# Antibody Fv designs against a Planktomarina temperata DUF1330 protein

An arginine on a helix, with an aspartate beside it and leucines and a lysine nearby, marks this site on the DUF1330 domain-containing protein of Planktomarina temperata. Nothing here is measured: the complexes are predicted, and every effect on binding is computed from them.

Target: MPKGYILSAHRSEANAAKKAAYNLLARDALKLAGGQVIVMAKPGSNLSVRENGIEQSTVIIKFQSYELALAAYESPQYQEALAALDGGADRDVRIFEGL

Starting Fv: VH: EVQLVQSGAEVKKPGASVKVSCKASGYTITDYMMYWVRQAPGQGLEWIGEINTKIGKANFNEKFKSRATLTVDTSTSTAYLELSSLRSEDTAVYYCARGATGKYWGQGTLVTVSS VL: DIQMTQSPSSLSASVGDRVTITCKASQNIDSVLAWFQQKPGKAPKGLIYSATTLHSGVPSRFSGSGSGTDFTLTISSLQPEDFATYYCQQLDYNSITFGQGTKVEIK

The predicted pose of the binder on its target:
């Protein structure tokens, strides 16, 4: 069965307080939706960047299907987390299906 | 009005098991994670684990992983903590709490483990 | 495993005093830190989440600050109902850890 994924790659350093409020709510929302964090990469640690990539935090969350990954993003609980983020981060967010 | 109502106090002997219930009302139990925390007399708060109330998957503090079980019965809107192989140091007040923000807590359930 | 160290373990203060309690994480927790108040025989009560955000209904004399590893709860003017034990808590994706608690007592 192909899995679903959400990739979040920051383009700049996030507002610390807004990111913390988002992270708190998003932790529960994504877990409740069946998400599993499989990548948590930070600059200066476990992240290398090439080809005009941006050296900022990168997270990948795995779901049992693409449809579940899509539903997780649209869930009321995750939307509450996004509201708490309130423009405090500039992210490249991609939702995709694996092979 | 969100409420978490826990089962009554328990007295157990060493080696026994206890099952504490936490009935949720005022919201749909599958919409939020449920957390379990305990507090021994005169001591601080200790996280036991959490349960995804939608799919029933639990995650535990390593200290409790071998002895604790978290379940949810969505038909009765009730979460359960079961702790086995009880010892005297398991004497504590056990709390359920809804969600990571810590806004809503049960009233606590005293479990006493004594000979 | 993230450890949370509170200081002091206890303090004595008078009504009207400014009280400061600190919490140090063993590693960066990205300000995902909460503060709880607990009175004897009662369940904990959330005061602050995400290091700085007050829960609704919490008096404005409570404030939180800090980021990364070092966090502070401040009570700007201590009131009689504020004598309690205070706990910090961190949440990462895999675990939740509480500080040891700080008991605030009447002088």
């Amino acid at each position: 069965m192909p899995k679903g994924y959400i990739l979040s790659a920051h383009r700049s350093e996030a507002n610390a307080a807004k990111k913390a409020a988002y992270n708190l709510l998003a932790r529960d929302a994504l877990k409740l939706a069946g998400g599993q964090v499989i990548v948590m990469a930070k600059p200066g640690s476990n992240l290398s960047v090439r080809e005009n990539g941006i050296e900022q935090s990168t997270v990948i969350i795995k779901f049992q299907s693409y449809e579940l990954a899509l539903a997780a993003y649209e869930s009321p609980q995750y939307q509450e987390a996004l509201a708490a983020l309130d423009g405090g981060a500039d992210r490249d967010v991609r939702i995709f299906e694996g092979l | 009005e969100v409420q978490l109502v826990q089962s009554g106090a328990e007295v157990k002997k060493p080696g026994a098991s206890v099952k504490v219930s936490c009935k949720a009302s005022g919201y749909t139990i599958t919409d939020y994670m449920m957390y379990w925390v305990r507090q021994a007399p005169g001591q601080g708060l200790e996280w036991i684990g959490e349960i995804n109330t939608k799919i029933g998957k639990a995650n535990f503090n390593e200290k409790f992983k071998s002895r604790a079980t978290l379940t949810v019965d969505t038909s009765t809107s009730t979460a359960y903590l079961e702790l086995s192989s009880l010892r005297s140091e398991d004497t504590a007040v056990y709390y359920c709490a809804r969600g990571a923000t810590g806004k809503y807590w049960g009233q606590g359930t005293l479990v006493t483990v004594s000979s | 495993d993230i450890q949370m160290t509170q200081s002091p373990s206890s303090l004595s203060a008078s009504v009207g005093d400014r009280v400061t309690i600190t919490c140090k994480a063993s590693q960066n927790i990205d300000s995902v830190l909460a503060w709880f108040q607990q009175k004897p025989g009662k369940a904990p009560k959330g005061l602050i989440y995400s290091a700085t955000t007050l829960h609704s209904g919490v008096p404005s004399r409570f404030s939180g600050s800090g980021s990364g590893t070092d966090f502070t709860l401040t009570i700007s003017s201590l009131q009689p109902e504020d004598f309690a034990t205070y706990y910090c808590q961190q949440l990462d994706y895999n675990s939740i850890t509480f500080g040891q608690g700080t008991k605030v007592e009447i002088k």

Numbering is sequential along each chain. Binder residues are labelled heavy or light, and unlabelled residues belong to the target. Each design is compared with the parent sequence, the best so far.

## Heavy N52R; light Y49L, D92A, Y93P

Heavy Asn52 hydrogen-bonds to the Lys31 and Leu32 backbone, light Tyr49 rests on Leu24, light Asp92 bonds to Arg27 through its backbone, and light Tyr93 lies against Arg27, Lys31 and Val37. Predicted engagement falls below that of the parent sequence.

Heavy Arg52 bonds to Gly35 instead, while light Leu49 and Ala92 keep the old contacts. Light Pro93 reaches Met40 but gives up the bond to Arg27 and the packing on Arg27 and Lys31, a plausible cost.

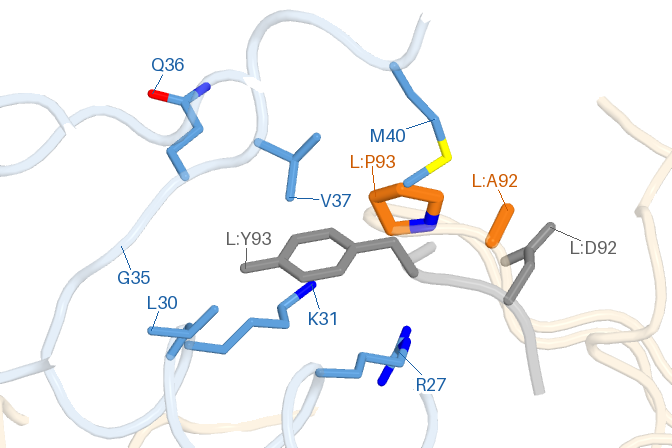
Light Y93P and D92A near Arg27, Lys31, Val37 and Met40, with old side chains gray, new ones orange and target residues blue. Dashes in these pictures mark polar contacts in a single prediction; the description keeps to bonds found in a majority of the models.

## Heavy K54R; light Y93W

Heavy Lys54 in CDR-H2 leans on Leu32, and light Tyr93 in CDR-L3 covers Arg27, Lys31 and Val37. The modelled grip tightens, and both mutations are carried forward.

Heavy Arg54 stays on Leu32. Light Trp93 keeps the backbone bonds to Arg27 and Lys31 and extends its packing to Leu30, Gly35 and Gln36. The broader ring probably fills this patch better, though neither mutation is tested alone.

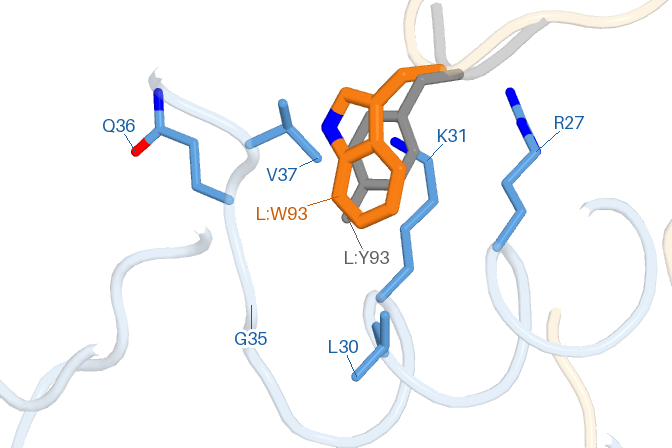
Light Y93W beside Arg27, Leu30, Lys31 and Gly35 to Val37.

## Heavy N59E, G99N, T101V; light D30Y

Heavy Asn59 grazes Lys31, heavy Gly99 grazes Asp28, heavy Thr101 sits on Leu24, and light Asp30 forms a salt bridge with Lys42. This design is predicted to bind less readily.

Heavy Glu59 gains a salt bridge to Lys31, and heavy Asn99 and Val101 change little locally. Light Tyr30 cannot pair with the charge of Lys42, and heavy Ala100 loses its backbone bond to Asp28. These losses may outweigh the new bridge.

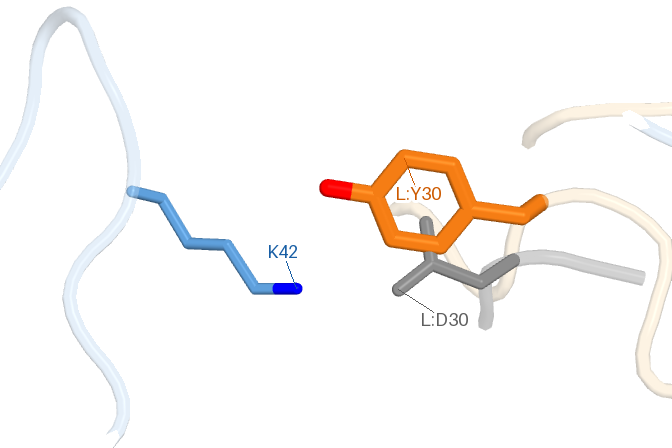
Light D30Y next to Lys42.

## Heavy N52T, R54I

Both CDR-H2 residues contact Leu32, and heavy Asn52 also bonds to the backbone of Lys31 and Leu32. Computed engagement is reduced.

Heavy Thr52 and Ile54 still meet Leu32, but the hydrogen bonds disappear. Nonpolar contact alone seems a poor substitute for an amide that reaches the target's backbone.

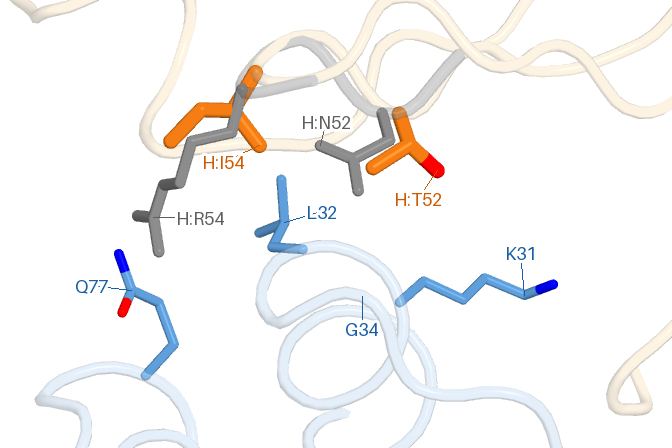
Heavy N52T and R54I near Lys31, Leu32, Gly34 and Gln77.

## Heavy A100G

Heavy Ala100 in CDR-H3 touches Leu24 and bonds to Asp28 through its backbone. With glycine here, the predicted grip tightens, and the mutation joins the parent sequence.

The Asp28 bond survives, but the Leu24 contact goes, as do the bonds from heavy Tyr35 to Arg27 and heavy Asn52 to Leu32. The contacts do not explain the gain; glycine may let the loop settle more comfortably.

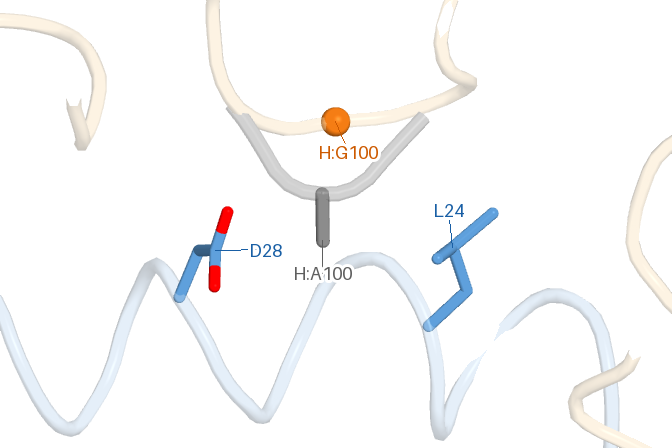
Heavy A100G beside Leu24 and Asp28.

## Heavy Y35L; light S50F

Heavy Tyr35 hydrogen-bonds to Asp28, while light Ser50 in CDR-L2 nestles against Ala20 and Ala21 and bonds to the Ala20 backbone. The variant is expected to bind far less readily.

Heavy Leu35 makes no stable contact, and the salt bridge from heavy Glu50 to Lys31 breaks. Light Phe50 adds Leu24 but loses its hydrogen bond. A bulky ring may hold the light chain off this alanine-lined surface.

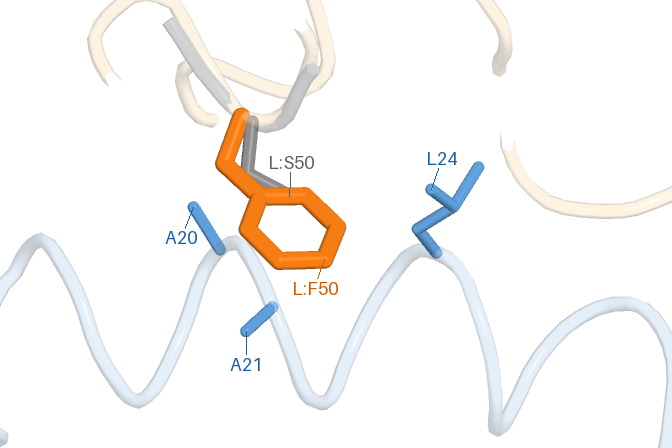
Light S50F against Ala20, Ala21 and Leu24.

## Heavy D31S, R54V, G99S; light S31H

Heavy Asp31 bonds to Gln77 and heavy Arg54 rests on Leu32; heavy Gly99 and light Ser31 only skim Asp28 and Ala20, respectively. Predicted engagement drops sharply.

Heavy Ser31 loses the Gln77 bond, although heavy Val54 keeps Leu32, heavy Ser99 bonds to Asp28, and light His31 lies on Ala16 and Ala20. The lost bond may contribute, but the contacts hardly account for so large a fall.

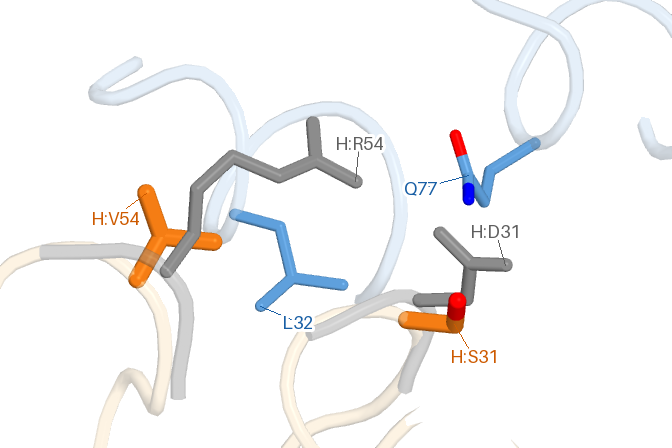
Heavy R54V and D31S near Leu32 and Gln77.

## Light S31G, I96R

Light Ser31 is at the edge of Ala20, and light Ile96 at the edge of Arg27. The modelled grip neither tightens nor loosens, so the parent sequence stays.

Light Gly31 remains marginal. Light Arg96 forms a salt bridge with Asp28, while Arg27 switches partners from heavy Glu50 to light Asp30. The charges seem to rearrange without net benefit.

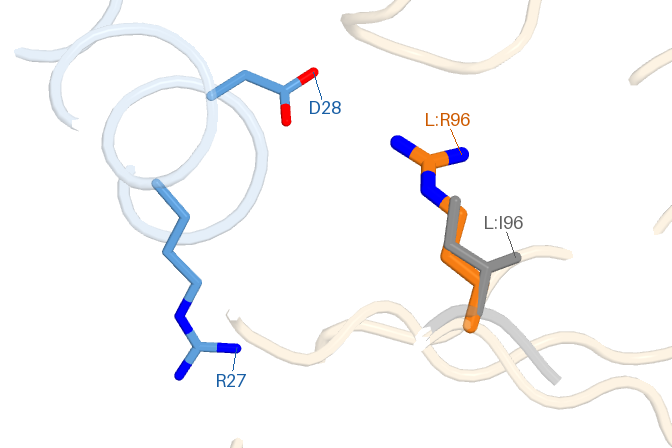
Light I96R beside Arg27 and Asp28.

## Heavy T101K; light S31G, D92S, S95G

Heavy Thr101 contacts Leu24, and light Asp92 holds Arg27 through its backbone. Light Ser31 brushes Ala20, and light Ser95 brushes Arg27. The Fv is now predicted to bind more readily, and all four mutations are kept.

Heavy Lys101 lies on Leu25, light Ser92 preserves the backbone bond, and both glycines stay peripheral. Light Val32 gains contact with Asn23. Lysine's long aliphatic stem may suit the leucine, but the credit belongs to the set.

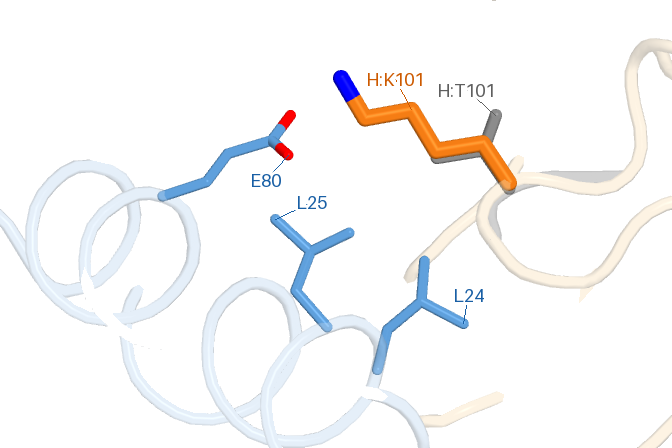
Heavy T101K near Leu24, Leu25 and Glu80.

## Heavy Y35Q

Heavy Tyr35 in CDR-H1 hydrogen-bonds to Asp28. With glutamine in its place, computed engagement is comparable, and the mutation is not adopted.

Heavy Gln35 only grazes Arg27, and both the Asp28 bond and the heavy Glu50 bridge to Lys31 vanish. Both therefore look dispensable here, which casts more suspicion on light S50F in the earlier pair.

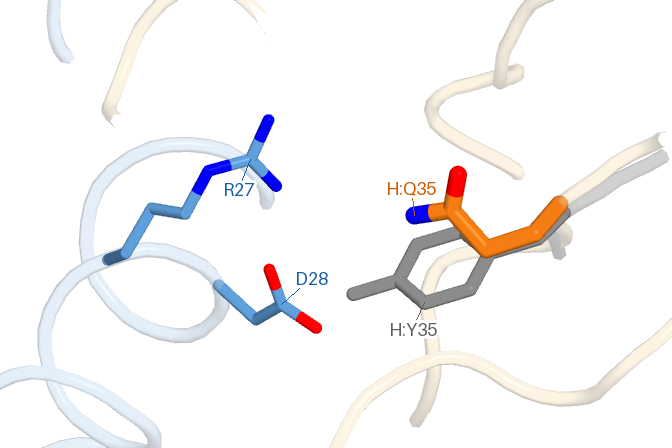
Heavy Y35Q near Arg27 and Asp28.

## Heavy G99Y; light V32S, S50N, L91M

Heavy Gly99 skims Asp28. Light Val32 packs against Asn23 and Leu24, light Ser50 against Ala20 and Ala21, and light Leu91 against Arg27. The predicted grip loosens greatly.

Heavy Tyr99 presses on Arg27 and Asp28, while light Ser32 and Met91 lose their packing and light Asn50 keeps only Ala20. Light Trp93 also loses its Arg27 bond. Central crowding and thinner light-chain packing probably both hurt.

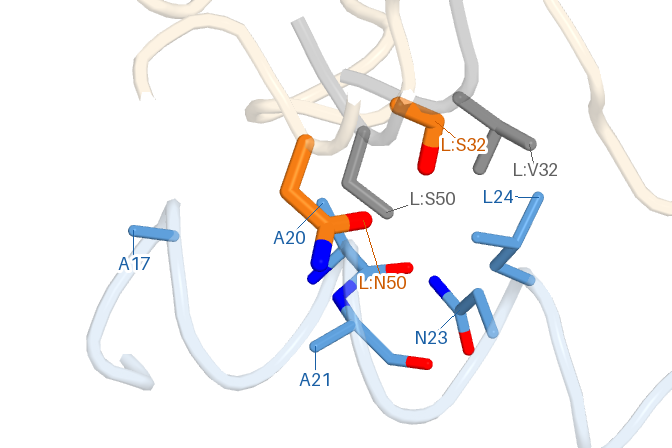
Light S50N and V32S near Ala20, Ala21, Asn23 and Leu24.

## Heavy Y32P, T53S, N59D; light G95Q

All four sites are peripheral: heavy Tyr32 and Thr53 near Leu32, heavy Asn59 near Lys31, and light Gly95 near Arg27. The design is predicted to bind much less readily.

Heavy Asp59 bridges to Lys31, heavy Ser53 loses touch, and heavy Pro32 and light Gln95 remain marginal. Heavy Asp31 releases Gln77, and light Leu91 leaves Arg27. Proline may distort CDR-H1, displacing its neighbor.

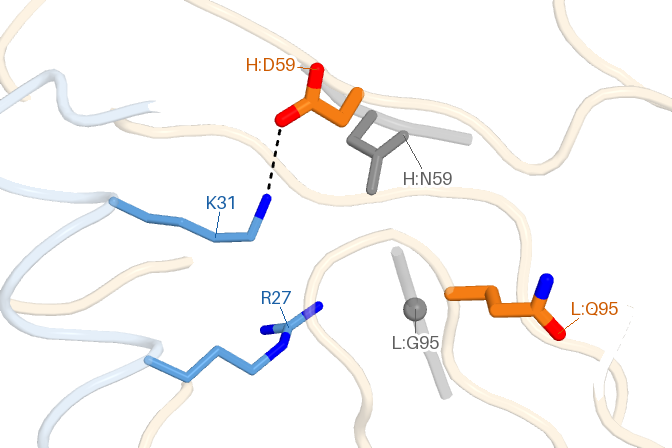
Heavy N59D and light G95Q near Arg27 and Lys31.

## Heavy Y32F

Heavy Tyr32 makes only glancing contact with Leu32. Modelled engagement is about the same without its hydroxyl, and the parent sequence stands.

Heavy Phe32 sits much as tyrosine does, suggesting that the hydroxyl contributes little.

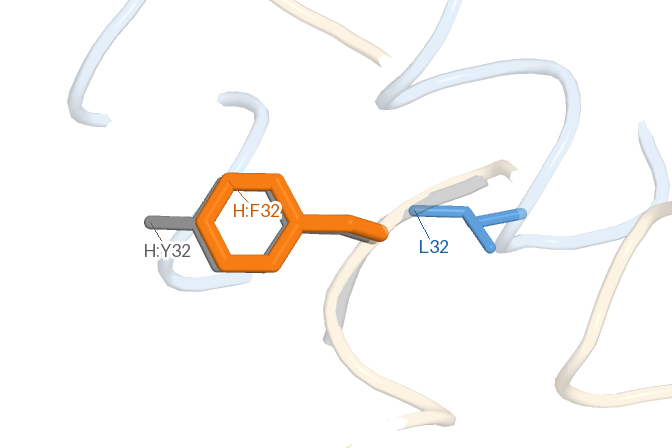
Heavy Y32F beside Leu32.

## Heavy Y35R, G99V

Heavy Tyr35 bonds to Asp28, which heavy Gly99 just reaches. The computed grip loosens.

Heavy Arg35 forms a salt bridge with Asp28 but brings positive charge close to Arg27, and heavy Val99 pushes against Asp28. The links from heavy Asp31 to Gln77 and heavy Glu50 to Lys31 are lost. Repulsion or crowding could be responsible.

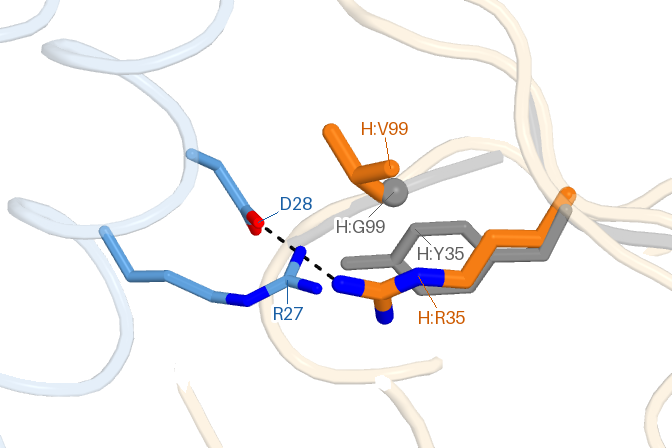
Heavy Y35R and G99V beside Arg27 and Asp28.

## Heavy Y32V, T53I, G100F; light G31I

Heavy Tyr32 and Thr53 border Leu32, heavy Gly100 bonds to Asp28 through its backbone, and light Gly31 borders Ala20. Predicted binding is far weaker.

Heavy Phe100 keeps the bond and adds Leu25 and Glu80, and light Ile31 meets Ala16 and Ala20. Heavy Val32 stays marginal, and heavy Ile53 loses contact. The added contacts do not explain the decline, though replacing glycines with bulk may strain the loops.

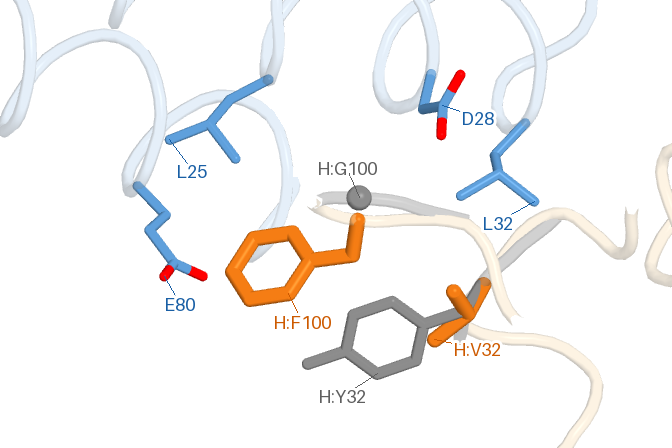
Heavy G100F and Y32V near Leu25, Asp28, Leu32 and Glu80.

## Heavy Y35R; light S92T

Heavy Tyr35 bonds to Asp28, and the light Ser92 backbone bonds to Arg27. Predicted engagement is comparable to that of the parent sequence, which is retained.

Heavy Arg35 again pairs with Asp28 close to Arg27, and light Thr92 keeps its bond. Light Trp93 trades its backbone bonds for contact with Met40 and Ile61. Since the arginine is tolerated here, heavy G99V is the likelier liability in the earlier pairing.

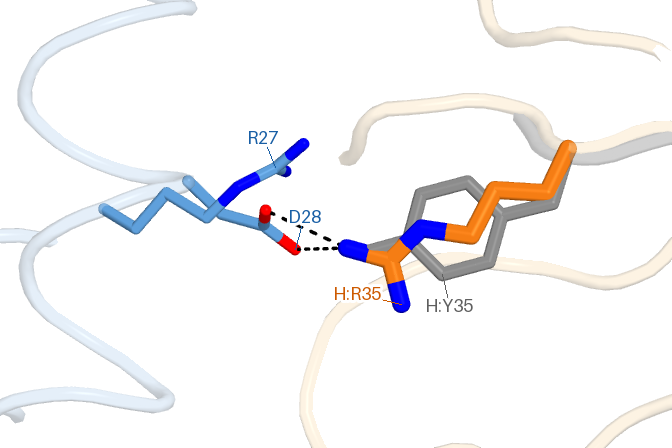
Heavy Y35R between Arg27 and Asp28.

## Heavy N52W; light L91F

Heavy Asn52 bonds to the Lys31 backbone and touches Leu32, while light Leu91 supports Arg27. The modelled grip weakens.

Heavy Trp52 only leans on Lys31. Light Phe91 contacts Leu24 and Asp28 and gains a backbone bond to Arg27, but Arg27 loses its bridge to heavy Glu50 and its bond to light Trp93. The large rings probably disturb this polar network.

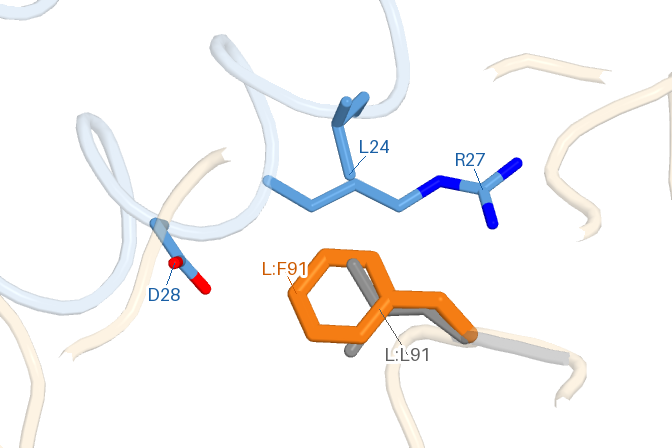
Light L91F among Leu24, Arg27 and Asp28.

## What the target wants

The best design carries heavy K54R, A100G and T101K with light S31G, D92S, Y93W and S95G. It is predicted to bind far better than the start, with a confidently modelled interface.

Final Fv: VH: EVQLVQSGAEVKKPGASVKVSCKASGYTITDYMMYWVRQAPGQGLEWIGEINTRIGKANFNEKFKSRATLTVDTSTSTAYLELSSLRSEDTAVYYCARGGKGKYWGQGTLVTVSS VL: DIQMTQSPSSLSASVGDRVTITCKASQNIDGVLAWFQQKPGKAPKGLIYSATTLHSGVPSRFSGSGSGTDFTLTISSLQPEDFATYYCQQLSWNGITFGQGTKVEIK

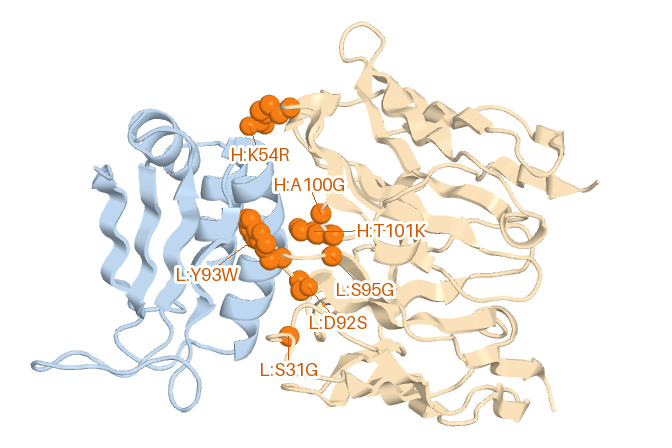
The final complex, with the target pale blue, the binder pale orange and side chains that differ from the start as orange spheres.

The predictions favor surrounding Arg27 and Lys31 with an acid at heavy 50, backbone hydrogen bonds from light 92 and 93, and a broad tryptophan at light 93 reaching toward Val37. Asp28 takes a backbone bond from heavy 100, where glycine does best. Heavy Met33, Asn52 and Arg54 cover Leu32, and every design replacing that asparagine fares worse.

Along the helix, the favored arrangement has a small serine at light 50 against Ala20 and Ala21, light Val32 and Tyr49 on Leu24, heavy Lys101 on Leu25, and light Leu91 on Arg27. Aspartates at light 30 and heavy 31 reach Lys42 and Gln77. Heavy 35 tolerates glutamine or arginine, and heavy 32 tolerates phenylalanine.

The predictions argue against side chains at heavy 99 and bulk at heavy 100, light 31 or light 50, although that evidence comes from combined mutations. No design that adds a salt bridge from heavy 35, heavy 59 or light 96 improves predicted binding.